An aspartate in a loop was the most distinctive residue of the binding site on a CDI immunity protein domain-containing protein from Cardiobacterium hominis. The starting antibody Fv met it with several VL residues at once. All structures and binding effects described here were predicted by computation, and none was measured in a laboratory.

Target sequence: MYTQDNDFFYIPKDRHEKSSFMNYFYNDVNKYTPNPQKTIKRLFSIVYHDGYFLEAVYSILVEYETFSGDGICWSYPDLNSPFPEDHFDGIVFSIGFDDPDYTVYVSEQTCFEYTKLACERFMKIHPEKKYQTFLMNIINNWRPLNEVS

Starting design: VH: EVQLQESGPSLVKPSQTLSLTCSVTGDDIDDDYWSWIRKFPGNKLEYMGYIFDDVYRGYHPSLKSRISITRDTSKNQHYLQLSSVTTEDTATYYCANYHHEYWGEGTLVTVSA VL: DIVLTQSPATLSVTPGDSVSLSCRASQSASKYLHWYQQKSHESPRLLIKYMKHTESGIPSRFSGSGSGTDFTLSINSVETEDFGMYFCQQTKGTIRTFGGGTKLEIK

Co-folded model of the target and the binder:
């Protein structure tokens, strides 16, 4: 339900800062090991860089929306879809050209835990009360989609 | 300020491997993601692929069998290799960061017998 | 794949004119449409990302608008440094694609 006209949800990275893609939300401790969380971490770093972090959080945790764009994708399953690739457990995250090596399936609880961690880091970077109010309301009221529907 | 510069041969023979280097100054390449784009005669731009790290990289499907993008963090460089070139690979090759905020100056590569 | 069609191919104007450049997508690109400028002998420069968000350092005479398939780059009161090529790019699909470009030239 978000519109592209709402400037609250567009907070791009300052272009004049040195780029530190891995330092926005997560430590680099998993840099050299295979880790399904790495795709999720990179996805949140990309949406933050592009200015759409708050929109992404609302889409994932409140709207339960499937999304594809800007080289990233997350999807909730659609068991009523005629396409078999939409029938799975949990939530799928992918980055790039749909490469299986960069695609990870996680539970709704795991998705929430990583999204919450990214929100905590966002609030450290952007300490304004309006963002804390918005994000903490989402975090405190979150329920898995299977409990809401 | 981040600056990118392509280097490599300007003339490559058909069936050879095209190898280009992107040298980055003003930032550590381990702190961003990097990509290659080429511009054909006639102003057609093509996104070739990207590299995030030594494991995480992606390529345009039409190039996947003959492209390799790699990096060397100690030299602060990333590289394009395109094997089995033909005259249709003649283009200006650009390196850029993943979000295309910073572009190299471009290097014209001609593939000719 | 999403095909981007830019029109017109060439636009001849006098400095001070206001112009609009069109980019049409073969299927919805949502907000994932970006605009680049490329002057002679230069690399592309990102002007506008996500349909309407002007990059830092880009003059305010540049603006972007659109809907999911029809996108417009507007230049209010063209200046002599604005002549060159303009490209749209979509990143909605798994394969990023560019339009064929519009050449903005002096009349």
């Amino acid at each position: 339900m978000y519109t592209q006209d709402n400037d609250f949800f567009y907070i791009p990275k300052d272009r004049h800062e040195k780029s530190s893609f891995m330092n926005y939300f997560y430590n680099d401790v998993n840099k050299y090991t295979p880790n399904p969380q790495k795709t999720i971490k990179r996805l949140f770093s990309i949406v933050y860089h592009d200015g759409y972090f708050l929109e992404a959080v609302y889409s994932i945790l409140v709207e339960y929306e499937t999304f594809s764009g800007d080289g990233i994708c997350w999807s909730y399953p659609d068991l009523n879809s005629p396409f078999p690739e939409d029938h799975f457990d949990g939530i799928v995250f992918s980055i790039g050209f749909d490469d299986p090596d960069y695609t990870v399936y996680v539970s709704e609880q795991t998705c929430f835990e990583y999204t919450k961690l990214a929100c905590e880091r966002f609030m450290k970077i952007h300490p304004e009360k309006k963002y804390q109010t918005f994000l903490m309301n989402i975090i405190n009221n979150w329920r898995p989609l299977n409990e809401v529907s | 300020e981040v600056q990118l510069q392509e280097s490599g041969p300007s003339l490559v023979k058909p069936s050879q491997t095209l190898s280009l280097t992107c040298s980055v100054t003003g930032d550590d390449i381990d702190d961003d993601y990097w990509s290659w784009i080429r511009k054909f005669p006639g102003n057609k731009l093509e996104y070739m692929g990207y590299i995030f790290d030594d494991v995480y990289r992606g390529y345009h499907p039409s190039l996947k069998s003959r492209i390799s993008i790699t990096r060397d963090t100690s030299k602060n460089q990333h590289y394009l290799q395109l094997s089995s070139v033909t005259t249709e690979d003649t283009a200006t090759y650009y390196c850029a960061n993943y979000h295309h905020e910073y572009w190299g100056e471009g290097t014209l590569v001609t593939v000719s017998a | 794949d999403i095909v981007l069609t830019q029109s017109p191919a060439t636009l001849s104007v006098t400095p001070g004119d206001s112009v609009s450049l069109s980019c049409r997508a073969s299927q919805s690109a949502s907000k994932y449409l970006h605009w680049y400028q490329q002057k002679s002998h230069e690399s592309p420069r990102l002007l506008i990302k996500y349909m309407k968000h002007t990059e830092s350092g880009i003059p305010s005479r540049f603006s972007g608008s659109g809907s999911g398939t029809d996108f417009t780059l507007s230049i209010n009161s063209v200046e002599t440094e604005d002549f060159g090529m303009y490209f749209c790019q979509q990143t909605k699909g798994t394969i990023r694609t560019f339009g064929g470009g519009t050449k903005l030239e002096i009349k």

Numbering is sequential along each chain and follows no antibody scheme. The aspartate, target D70, shared the site with a helical stretch carrying R42, I46, H49, D50, Y52 and E55, and with a strand and loop running from I95 to Y102. Target R15 and K18 added positive charges in another loop. Each trial was made on the best design so far, called the incumbent, and compared with it.

Trial 1 introduced VH G58F in CDR-H2, where the glycine had only grazed target F97. Predicted affinity increased, and the variant became the incumbent. The phenylalanine made no steady target contact itself, so its effect was probably indirect. VH D53 gained a hydrogen bond to target Y102, VH Y56 packed against target D99 and VH H99 against target I46, while VH Y47 and Y50 lost their packing around target F97.

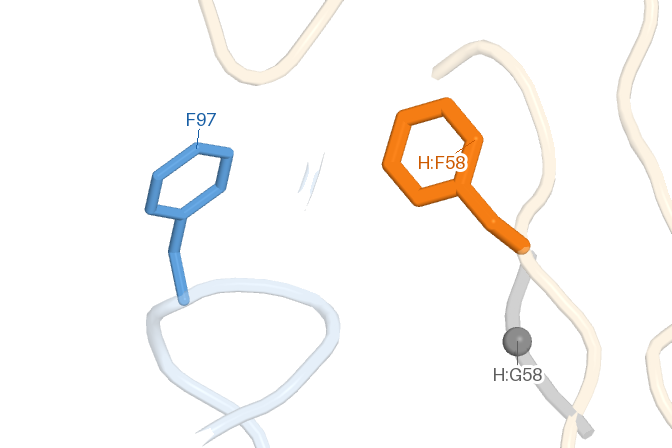
VH G58F beside target F97, with the old residue in gray, the new one in orange and the target's residues in blue. In every panel, a dashed line is a polar contact in that particular model; the text goes by what most predictions agree on, which may be fewer bonds.

Trial 2 combined VH D31I in CDR-H1 with VL Y50W in CDR-L2. The aspartate had brushed target S20, whereas the tyrosine had hydrogen-bonded to target D50 and D70 and packed against both and against Y52. There was a large decrease in predicted affinity, and the complex could not be modelled with confidence. Tryptophan is bulkier and lacks the hydroxyl that suited the two carboxylates, a plausible cause, although neither change was tested alone.

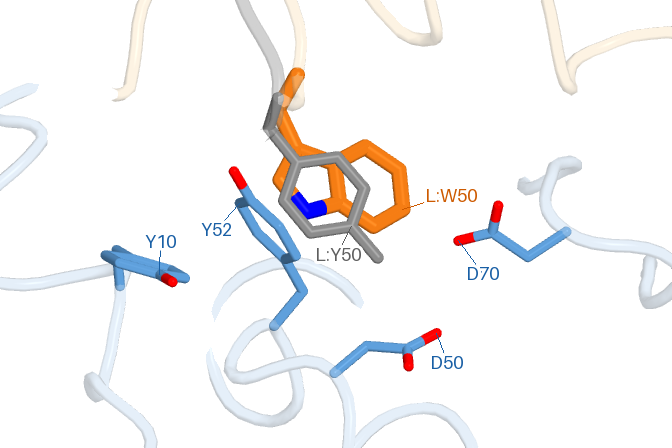
VL Y50W with target Y10, D50, Y52 and D70.

Trial 3 made two changes in CDR-L3, VL T91R and T94F. The first threonine had held target D70 through packing and two hydrogen bonds, one of them between backbones, and the second had rested on target F97. Predicted affinity decreased. The arginine kept the backbone bond and packing but lost the other hydrogen bond, and the phenylalanine still lay on F97. VL R96 gained a salt bridge to target D70, but VL Y32 and Y50 stopped packing there and VL K49 lost its bridge to target D50. A long side chain may have crowded this closely fitted region.

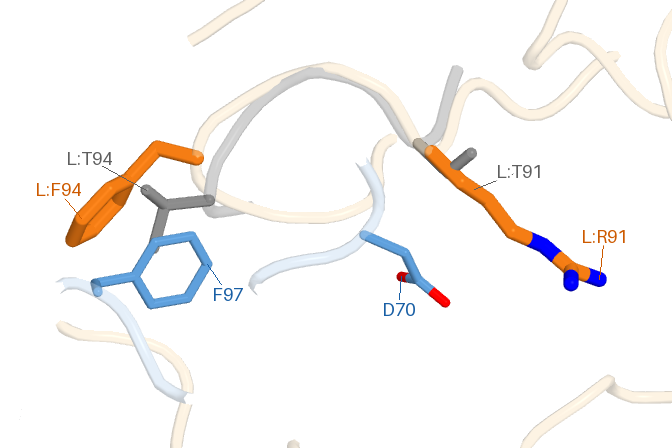
VL T91R and T94F with target D70 and F97.

In trial 4, VL G93L and T94M replaced a glycine that skimmed target F97 and the threonine packed against it. The pair decreased predicted affinity sharply. The leucine found no stable partner, and the methionine lay against target G71 and G96 instead. Although VL R96 again bridged to target D70, VH Y98 and H99 both lost target I46, and VH H99 also lost its packing on target D50. Added bulk in CDR-L3 may thus have unseated CDR-H3.

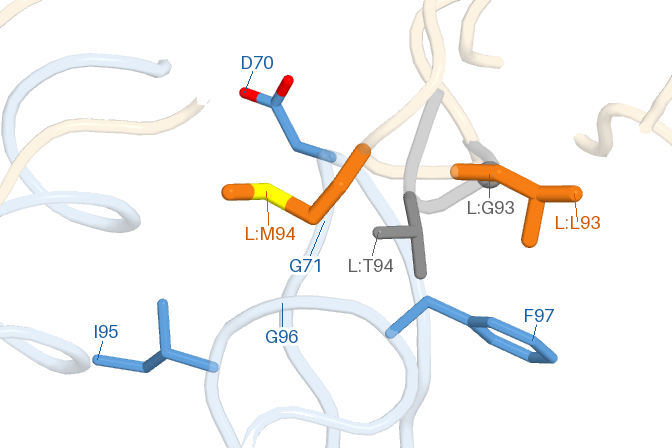
VL T94M and G93L with target G71, G96 and F97, the old binder laid onto the new pose.

Trial 5 tested VL K49F, at a framework lysine that had formed a salt bridge with target D50. Predicted affinity decreased greatly, and no reliable binding geometry emerged. This single change showed that a framework position could matter, probably because it removed a countercharge and put a nonpolar ring beside a carboxylate.

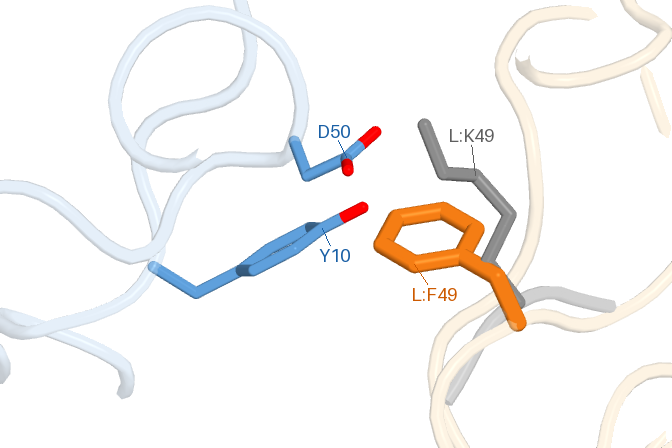
VL K49F with target Y10 and D50, the variant laid onto the earlier design's pose.

Trial 6 removed one hydroxyl through VH Y56F. This CDR-H2 tyrosine had packed against target I95, G96, D99 and Y102. A large decrease in predicted affinity followed. The phenylalanine kept all these partners except D99, and VH F58 reached target F97, but VH F52 and H99 lost target I46 and VH E101 lost its packing on target H49. The hydroxyl may have positioned the ring against the polar edge of the loop, though the contacts did not fully explain so large an effect.

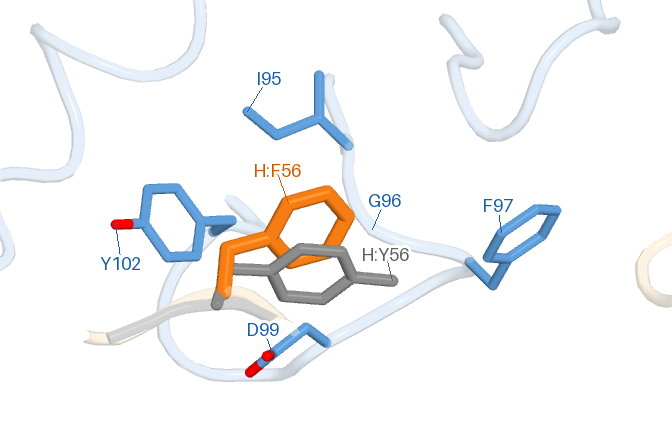
VH Y56F with target I95, G96, F97, D99 and Y102.

Trial 7 paired VH G26E, at a CDR-H1 position without steady contact, with VH Y98K in CDR-H3. The tyrosine had packed on target I46 and hydrogen-bonded to the backbone of target D70. Predicted affinity decreased steeply. The lysine formed salt bridges with target D50 and D70, while the glutamate only just reached target K18. However, the binder shifted, losing hydrophobic contacts with target I46 and I95. The new charge pairs apparently could not make up for the lost fit.

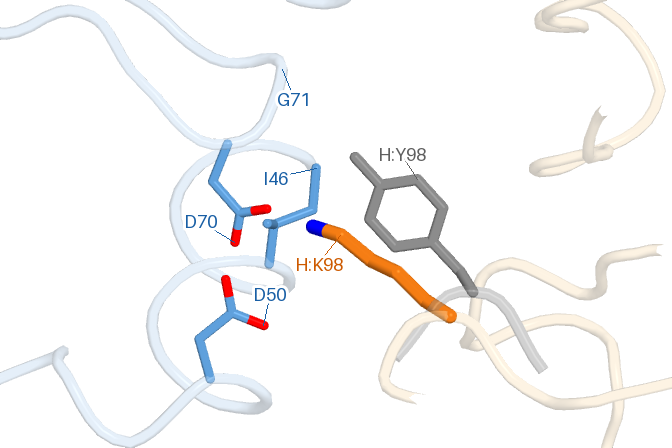
VH Y98K with target I46, D50, D70 and G71.

Trial 8 joined VH F52I in CDR-H2 to VL Y32H in CDR-L1. The phenylalanine had lain against target I46 and I95, and the tyrosine against target F67, G69 and D70. Together they increased predicted affinity, and both were carried forward. The isoleucine packed on target I95 and Y102, the histidine kept F67 and hydrogen-bonded to D70, and VL K52 gained contact with target N6. A compact ring able to donate a hydrogen bond plausibly suited the aspartate, but the credit could not be divided between the changes.

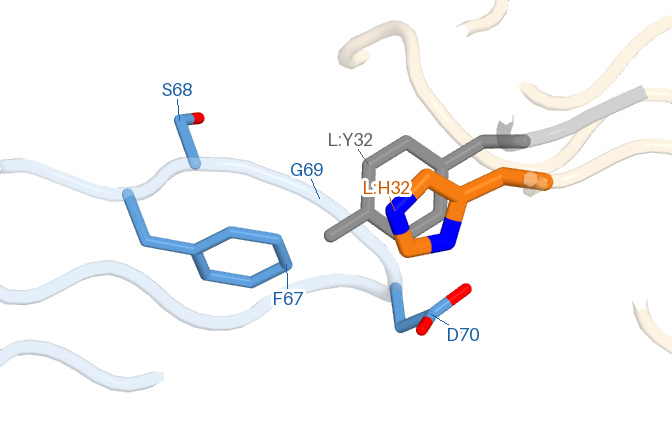
VL Y32H with target F67, S68, G69 and D70.

Trial 9 placed two arginines in CDR-H3, VH Y98R and Y102R. The first tyrosine had contacted target I46 and the D70 backbone, and the second had lightly touched target R15. Predicted affinity showed a large decrease. VH R98 kept the backbone bond and bridged to target D50 but no longer packed on I46, and VH R102 sat close to the like charge of target R15. The binder again shifted. Repulsion and lost packing could both have contributed.

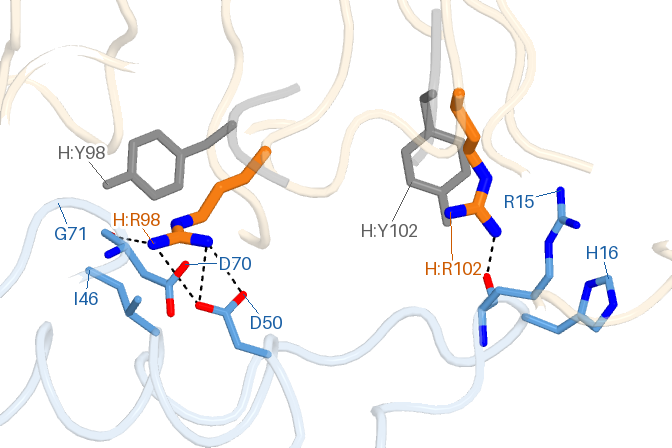
VH Y98R and Y102R with target R15, I46, D50 and D70.

Trial 10 enlarged a CDR-H1 ring with VH Y33W. The tyrosine had hydrogen-bonded to target R42 and packed on target I46. Predicted affinity was essentially unchanged, so the incumbent stayed. The tryptophan gave up the hydrogen bond but covered target M22 as well as I46, suggesting that extra hydrophobic contact roughly offset the polar loss.

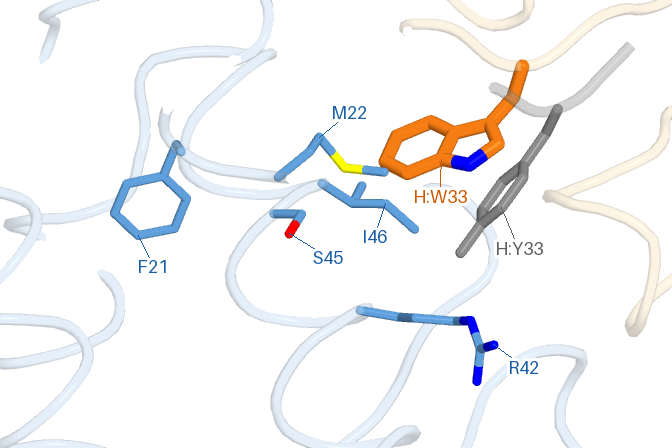
VH Y33W with target M22, R42 and I46.

Trial 11 altered adjacent CDR-H2 residues, VH I52Y and D53I. The isoleucine had packed on target I95 and Y102, and the aspartate had both packed on and hydrogen-bonded to that tyrosine. The result was a steep decrease in predicted affinity. VH Y52 hydrogen-bonded to target R42 and kept Y102 but left I95, while VH I53 lay against target Y32. Losing a polar anchor and an acidic group near R42 was one possible reason, and losing the I95 packing another.

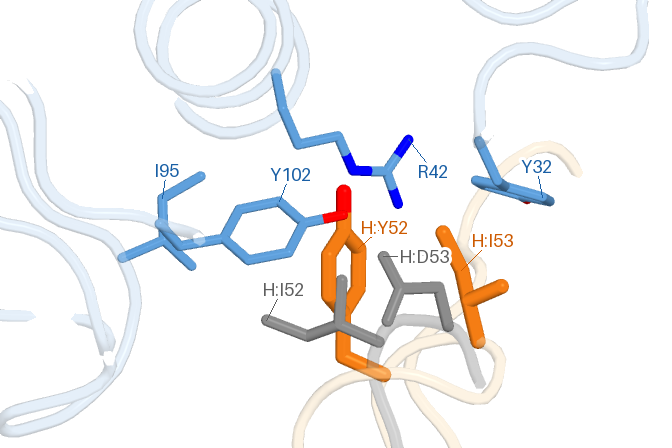
VH D53I and I52Y with target Y32, R42, I95 and Y102.

In trial 12, VH Y33T and Y56H each replaced a tyrosine. The first had engaged target R42 and I46, and the second had packed on target G96, D99 and Y102 and hydrogen-bonded to the F97 backbone. Predicted affinity decreased by a wide margin. The threonine made no steady contact, and the histidine retained only D99 and Y102. Both were probably too short, and the lost backbone bond was consistent with a role for the VH Y56 hydroxyl.

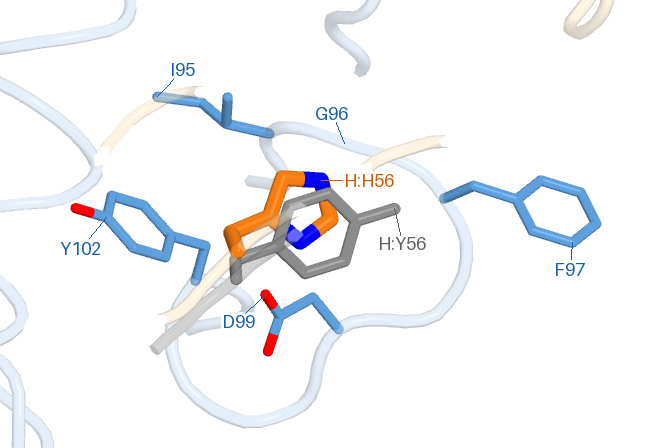
VH Y56H with target G96, F97, D99 and Y102.

Trial 13 made the conservative change VL K92R in CDR-L3, where the lysine had hydrogen-bonded to the backbone of target S68. This decreased predicted affinity. The arginine made the same bond, so the contacts offered no explanation.

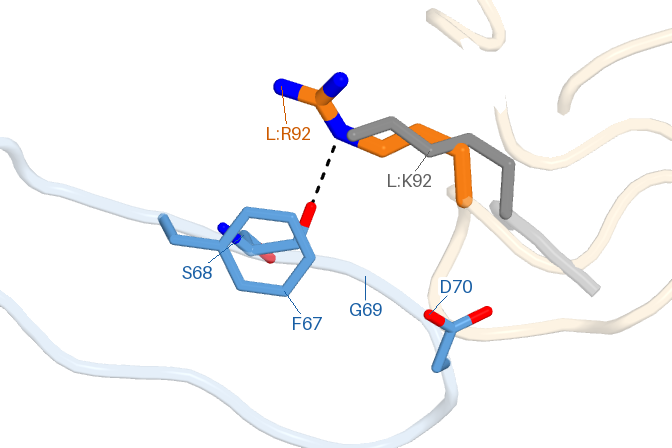
VL K92R with target F67, S68, G69 and D70.

Trial 14 combined VH D31N with VL S30D in CDR-L1. The aspartate had grazed target S20, and the serine had no steady contact. An increase in predicted affinity made this variant the incumbent. The asparagine hydrogen-bonded to the backbone of target K18, VL D30 had no stable partner, and VH V55 gained packing on target Y102. An amide can donate to a backbone carbonyl where a carboxylate cannot, which may explain the gain, although an indirect contribution from VL D30 was not excluded.

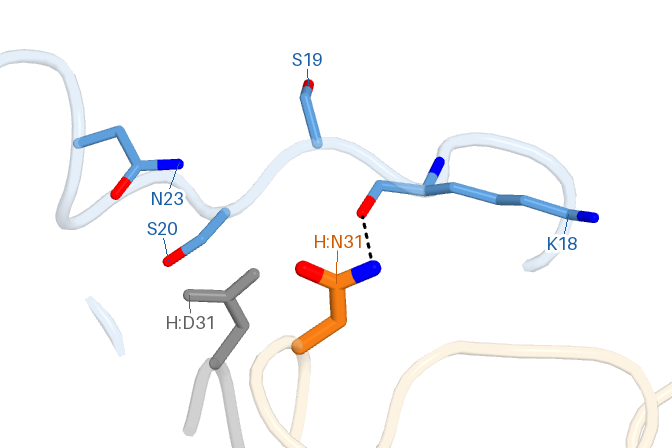
VH D31N with target K18, S19, S20 and N23.

Trial 15 introduced VH Y33V and Y98S. Both tyrosines had packed on target I46, and the second had also bonded to the target D70 backbone. Predicted affinity decreased markedly. Neither small residue held a target contact, VH E101 lost target H49, and VL K49 lost its bridge to target D50. Removing both rings probably left I46 poorly covered and loosened the neighboring contacts.

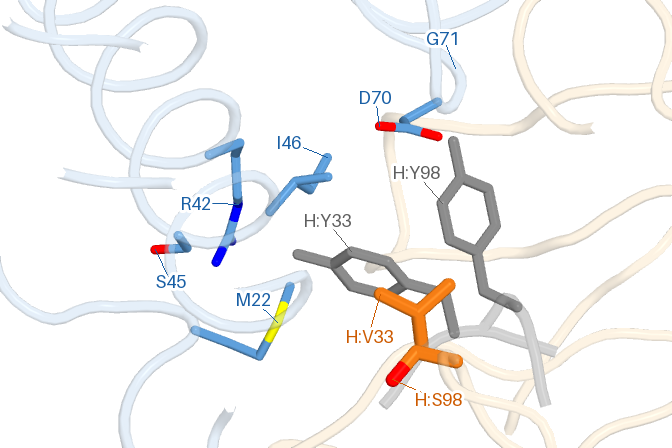
VH Y33V and Y98S with target R42, I46 and D70.

Trial 16 paired VH N97Y, at a CDR-H3 position with no steady contact, with VL K31T in CDR-L1. The lysine had packed on target Y52 and formed a salt bridge with target E55. Here predicted affinity decreased substantially. The tyrosine scarcely reached target H49, the threonine had no steady partner, and the binder shifted, breaking the bridges from VL K49 to target D50 and from VL E55 to target R15. Either the missing lysine or crowding by the new ring could have been responsible.

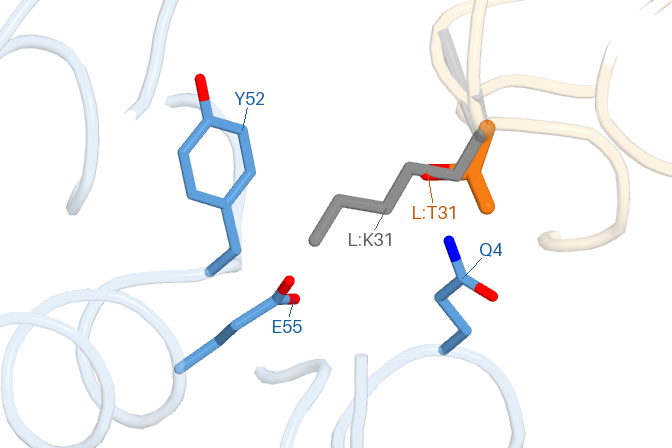
VL K31T with target Q4, Y52 and E55.

The best design overall came from trial 14 and carried VH D31N, F52I and G58F with VL S30D and Y32H. Its interface was modelled with confidence, and its predicted affinity showed a large increase over the start.

Final design: VH: EVQLQESGPSLVKPSQTLSLTCSVTGDDIDNDYWSWIRKFPGNKLEYMGYIIDDVYRFYHPSLKSRISITRDTSKNQHYLQLSSVTTEDTATYYCANYHHEYWGEGTLVTVSA VL: DIVLTQSPATLSVTPGDSVSLSCRASQSADKHLHWYQQKSHESPRLLIKYMKHTESGIPSRFSGSGSGTDFTLSINSVETEDFGMYFCQQTKGTIRTFGGGTKLEIK

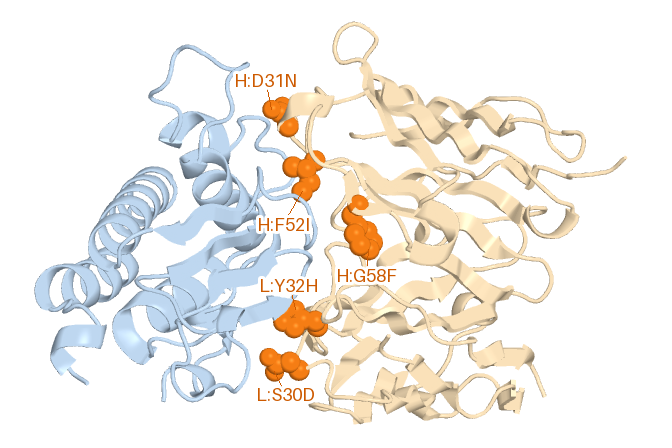
The whole final complex, with the target in pale blue, the binder in pale orange and the side chains that differ from the start as orange spheres.

Overall, the predictions favored surrounding target D50 and D70 with well-placed hydrogen-bond donors, namely VL H32, Y50 and T91 and VH H99, together with the positive charge of VL K49. Target I46 was best covered by aromatic rings, tyrosine or tryptophan at VH 33 and tyrosine at VH 98, and the target I95 to Y102 stretch by tyrosine at VH 56. Around the rim, the favored design matched charges, with VL K31 at target E55, VL E55 at target R15 and VH D53 at target R42. It also offered VH N31 to the target K18 backbone and kept lysine at VL 92.

The single changes argued against removing the VL K49 charge or the VH Y56 hydroxyl. Less certainly, the paired changes argued against shrinking the rings over target I46, trading VH Y98 for a basic residue, adding bulk to CDR-L3 or placing a positive charge beside target R15.